Researcher: The surface to cover is a stretch of strands and adjoining loops on a leucine-rich repeat protein from Actinomycetes. The binder is a nanobody, numbered sequentially rather than by an antibody scheme.

Target: MIRFAGRFFDVGAERVYADDRVTREDLVALAGMPRLRALNLNTAAIGDDDLEAVGRLVGLQDLDVSTTDITDAGVRHLSGLTDMRHLRIKETRVTDAGLRLLAPMGALETVNLRRLDISDEGLRGLAERHRCLDTIVISDEVDECRFTVAGLAEVQRLLPACEIVVVGRGTFPHI

Starting nanobody: EVQLVESGGGLVQAGGSLRLSCVASGIDFNFNDFAWYRQPPGNERDWVATIDNGRPDYADSVKGRFTVSRDNAKNTLYLQMNSLEPEDTATYYCWDINRNIWGQGTLVTVSS

In silico complex, binder last:
């Protein structure tokens, strides 16, 4: 058993989650879980420095850091997570620059980019670098939405089989 | 084998209520976020509500009338729909956002 964020997990568990009480020591302890593939830190009270410990979990395939205080600087710590398949960074301070830092994630299948300050150029670059993407979740819920229908059309041309879901509107191009 | 199964749809008069359920199997329910969408007859799928680790968000058209919730012990997502209007007539779908898996849908018909 491993104690993580006030909960107990089997040392062989593949998936762990936390609420906003996670500590740096909790994150470091996850290195003792050899089968860990999925980590949900949605709404956790963590910042960029905490991602250093997450970045050492090289077997991760599924990571949720949505609604946390991370920036592009935090994303830099994740460059070694080359097995990543499902990434959720919704409602963080990650921008186009942070999306470029995802380039080592060659197996990336899904991304949740809701409520981010990203542009058509950021989305196009993501589509060019990540040929395995089959789902992109975004929204135009921010006050200064910097992506457009034309940008979504370009992503769809680059990734014909990818489902582009605009939360609050539907699935492109039927939005 | 991953499945989402909706239930609880039916015919109801305007002003009435229904509670939809979505039972997940073969999925790690605790790790995933879910949404409700609906498809009115002859129209595209519309977003209804999202529940993100217990934090709900709603389309303007349903705010104050609909409530999304989840029961992790039962691997079940709920949509409580009150003060139903004929415009709410649609097939309602649950969606696992993380895995891009949709249920088969449950039909809600609101008569005037």

Modeller: All structures and binding effects here are predictions from computer-built interfaces, not measurements. Each candidate is compared with the parent, the best design so far.

Researcher: What do Thr50→Ala in CDR2 and Asn100→Gln in CDR3 do together?

Modeller: The starting nanobody has no reliable placement on the target, so the old contacts are unknown. The pair is predicted to diminish binding. The candidate's placement is also uncertain, and neither change can be singled out.

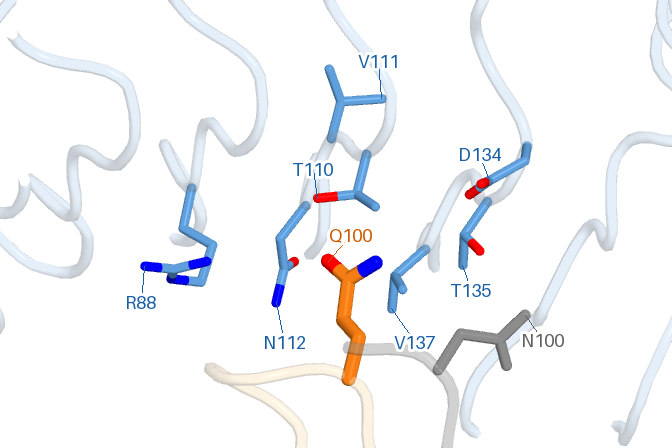
Asn100→Gln with target Arg88, Thr110 and Thr135, showing the old side chain in gray, the new in orange and target residues in blue. Throughout, dashed lines are the polar contacts of just the one model drawn; some don't hold up in repeat predictions, and the text doesn't count them.

Researcher: And Asp52→Ser in CDR2 with Asn100→Leu?

Modeller: Neither old residue has known partners. This candidate is predicted to diminish binding. It removes a charge and a polar amide at once, and no dependable contacts show which matters.

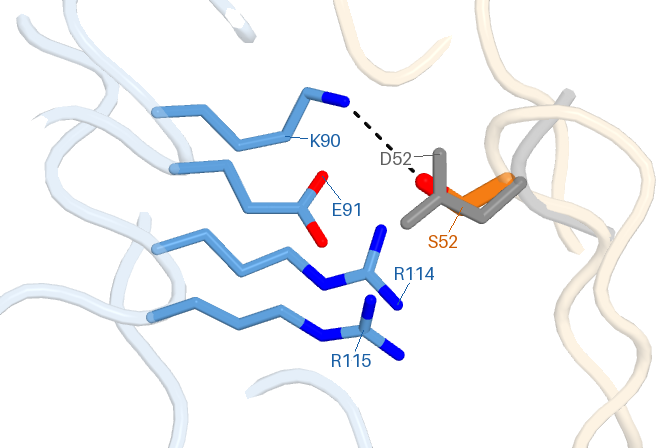
Asp52→Ser with target Lys90, Glu91, Arg114 and Arg115, the old binder overlaid on the new pose.

Researcher: What about Asn100→Leu alone?

Modeller: By itself it is also predicted to diminish binding. Leucine is similar in size to asparagine, but its side chain cannot hydrogen bond. That may be the cost, though the pose is too uncertain to tell.

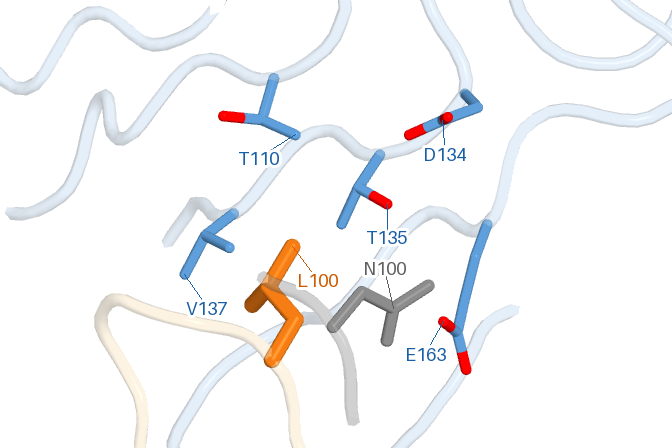
Asn100→Leu with target Thr110, Thr135 and Val137.

Researcher: How does Asn30→Lys in CDR1 fare?

Modeller: Asn30's contacts are unresolved. Predicted binding stays about the same, and the added positive charge finds no identifiable partner. The parent stays.

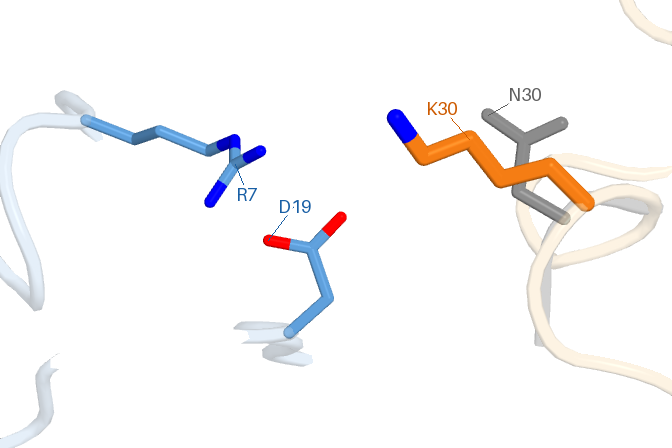
Asn30→Lys with target Arg7 and Asp19, the old binder overlaid on the new pose.

Researcher: Suppose CDR1 takes Asp28→Asn and Asn32→Asp.

Modeller: That moves a negative charge between two positions whose partners are unknown. The exchange is predicted to diminish binding, with no trustworthy structure to explain why.

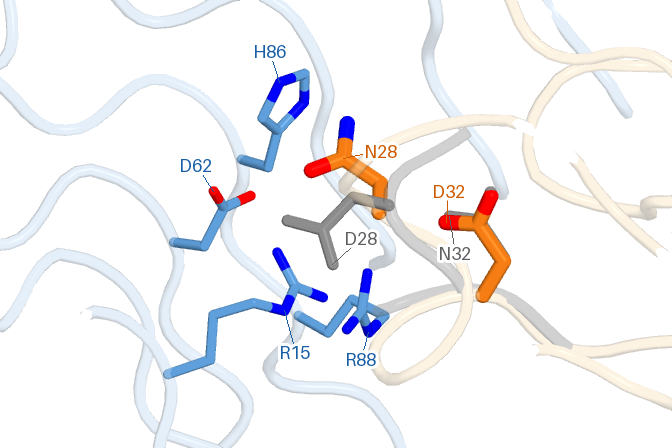
Asp28→Asn and Asn32→Asp with target Arg15, Asp62 and Arg88, the old binder overlaid on the new pose.

Researcher: What about Arg99→Val in CDR3?

Modeller: Arg99 cannot be placed reliably. Replacing its long, charged side chain with a short, nonpolar one leaves predicted binding essentially unchanged. The pose remains unsettled, and arginine stays.

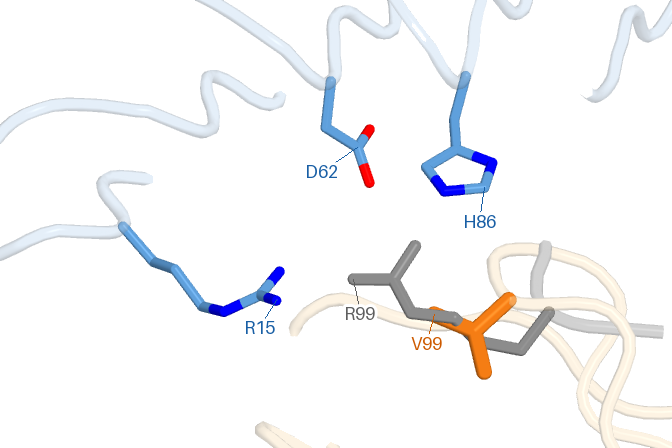
Arg99→Val with target Arg15, Asp62 and His86.

Researcher: And Asp52→Thr?

Modeller: Again starting without known contacts, this change is predicted to diminish binding. Threonine is polar but neutral, so the lost charge is a possible cause, though the structure cannot confirm it.

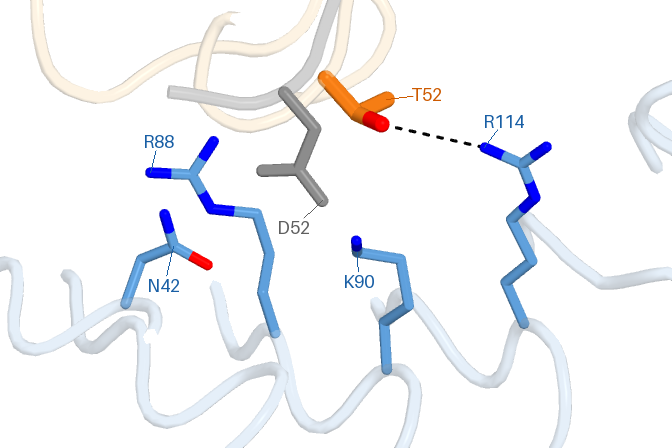
Asp52→Thr with target Arg88, Lys90 and Arg114.

Researcher: What happens with Asp57→Ser in CDR2?

Modeller: What Asp57 touches is unclear. The change has little predicted effect on binding, and serine makes no consistent contact with the target. It is not kept.

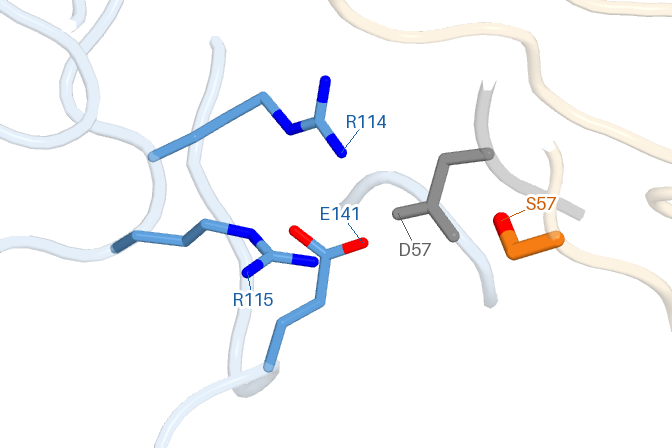
Asp57→Ser with target Arg114, Arg115 and Glu141.

Researcher: What does Asp52→Tyr do?

Modeller: It replaces the same poorly placed aspartate with an aromatic ring, which is predicted to diminish binding. No firm contacts emerge, but both small and large neutral replacements fare worse, suggesting that the aspartate itself matters.

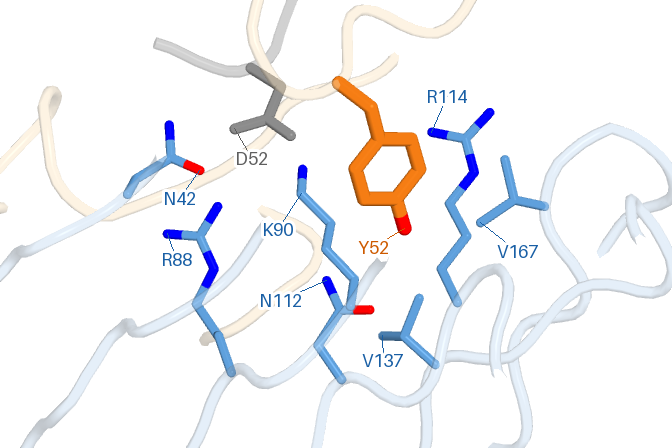
Asp52→Tyr with target Lys90, Arg114 and Val137.

Researcher: How about Asp28→Glu with Asn53→Lys in CDR2?

Modeller: Neither old residue has established contacts. Together the changes are predicted to boost binding, and this candidate becomes the parent. An interface now takes shape. Glu28 forms a salt bridge with target Arg15 and rests against target Tyr17 and Asn40, while Lys53 lies against target Thr43 and hydrogen bonds to it. Both new side chains are longer, so reach may help, but the credit cannot be divided.

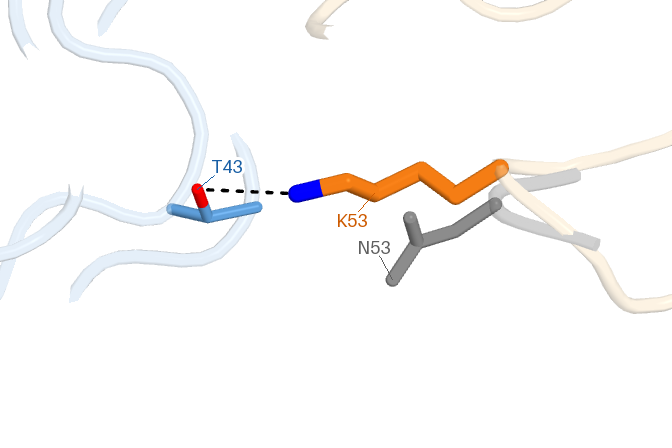
Asn53→Lys with target Thr43, the old binder overlaid on the new pose.

Researcher: What does Asp57→Asn do to this parent?

Modeller: Asp57 sits close to target Glu141, another negative charge. The change is predicted to boost binding and is carried forward. Asn57 only grazes Glu141, so relief of repulsion is the likely reason, even though binder Arg55 now approaches the like-charged target Lys90. Serine also removes this charge without a gain, but in a parent with no settled pose, so the benefit may depend on the other changes.

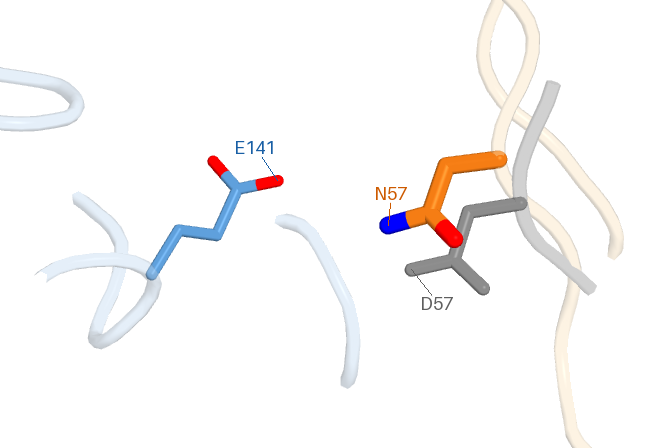
Asp57→Asn with target Glu141.

Researcher: And Asn98→Ser in CDR3?

Modeller: Asn98 hydrogen bonds to target Asp64, and it lies against target Arg88, with a backbone hydrogen bond there too. Serine is predicted to boost binding and joins the parent. It keeps both Arg88 interactions but gives up Asp64. Elsewhere, binder Lys53 gains a salt bridge with target Asp19, while binder Asp52 loses one with target Arg115. A smaller side chain may let the nanobody seat better, though these trades do not clearly explain the gain.

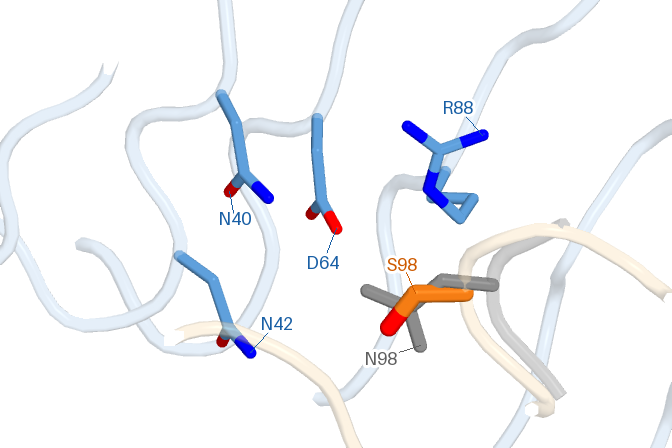
Asn98→Ser with target Asn40, Asn42, Asp64 and Arg88.

Researcher: What if that position takes Ser98→Thr?

Modeller: Ser98 has the packing and backbone hydrogen bond with target Arg88. Adding a methyl group is predicted to diminish binding. Those contacts survive, and binder Asp52 regains target Arg115, but the framework loses ground. Its Tyr37 leaves target Val165, and its Trp47 loses a backbone hydrogen bond with target Arg169. The branched side chain may nudge the whole nanobody.

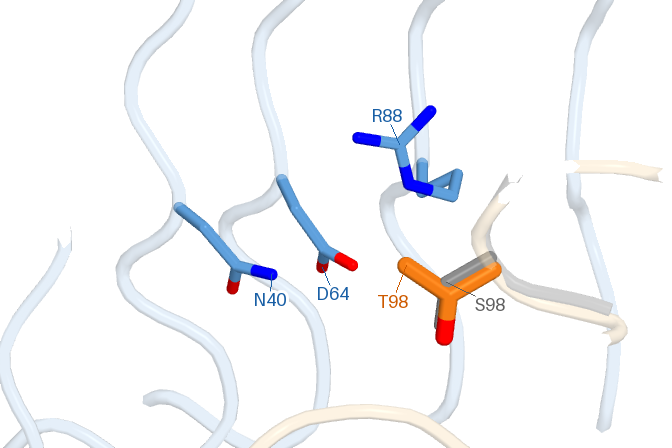
Ser98→Thr with target Asn40, Asp64 and Arg88.

Researcher: How does Asp52→Glu fare?

Modeller: In this parent, Asp52 forms salt bridges with target Lys90 and Arg114, close to the like-charged target Glu91. Lengthening it is predicted to diminish binding sharply. Glutamate keeps both bridges, yet binder Phe31 loses target Arg7, binder Asp33 loses its hydrogen bond to target Asn42, and binder Tyr37 loses target Gly170. Accommodating the extra length probably displaces the nanobody. Taken with the neutral replacements, this suggests that both charge and size matter here.

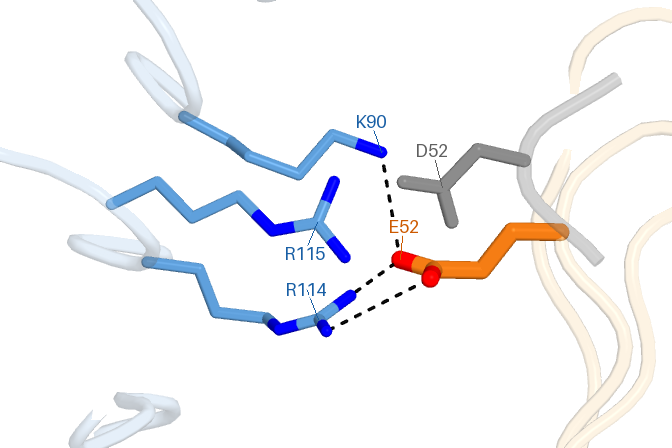
Asp52→Glu with target Lys90, Arg114 and Arg115.

Researcher: What about Glu28→Asp with Ser98→Arg?

Modeller: Glu28 pairs with target Arg15 and rests on target Tyr17, while Ser98 contacts target Arg88. The combination is predicted to diminish binding greatly. Asp28 hardly reaches Arg15. Arg98 keeps the Arg88 contacts and forms salt bridges with target Asp62 and Asp64, but brings positive charge close to Arg15 and Arg88. In CDR1, Phe31, Asn32 and Asp33 lose contacts with target Arg7, Asn40 and Asn42, respectively. Lost reach, bulk and repulsion could all contribute, and neither change is isolated.

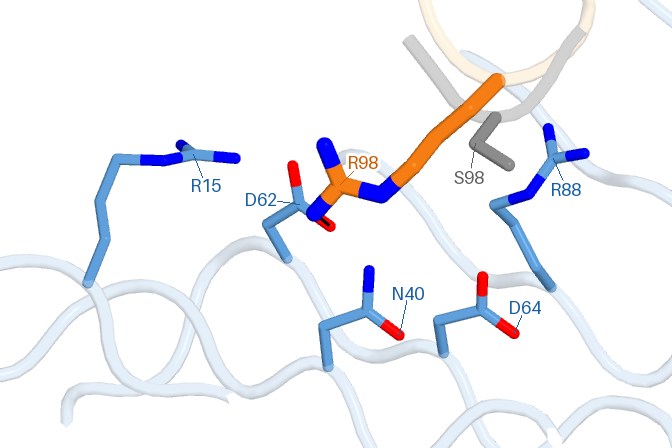
Glu28→Asp and Ser98→Arg with target Arg15, Asp62, Asp64 and Arg88.

Researcher: Which design is best overall?

Modeller: The one carrying Asp28→Glu, Asn53→Lys, Asp57→Asn and Asn98→Ser. It is predicted to bind far better than the start, with moderate confidence in its interface.

Final nanobody: EVQLVESGGGLVQAGGSLRLSCVASGIEFNFNDFAWYRQPPGNERDWVATIDKGRPNYADSVKGRFTVSRDNAKNTLYLQMNSLEPEDTATYYCWDISRNIWGQGTLVTVSS

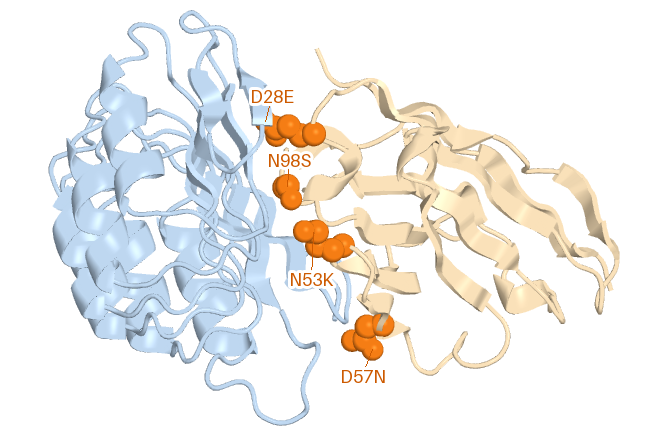
The final complex, with the target in pale blue, the binder in pale orange and side chains that differ from the start as orange spheres.

Researcher: So what does this target want from a binder?

Modeller: The predictions favor charges of the right length: Glu28 for target Arg15, the shorter Asp52 for target Lys90 and Arg114, and Lys53 for target Asp19 and Thr43. They favor neutral asparagine at binder position 57, near target Glu141, and a small serine at 98, against target Arg88.

Around these, the modelled interface uses binder Asn32, Asp33 and Asn100 to hydrogen bond with target Asn40, Asn42 and Thr135. Aromatic side chains supply packing, with binder Phe31 by target Arg7 and Tyr17, and binder Tyr37, Trp47 and Trp95 over the region of target Val137, Val165 and Val167. These aromatics are never varied, so their importance is inferred from contacts alone.

The predictions argue against neutralizing or lengthening binder Asp52, putting leucine at 100, leaving a negative charge at 57 or enlarging 98. Keeping or adding a salt bridge is not enough if contacts elsewhere are lost.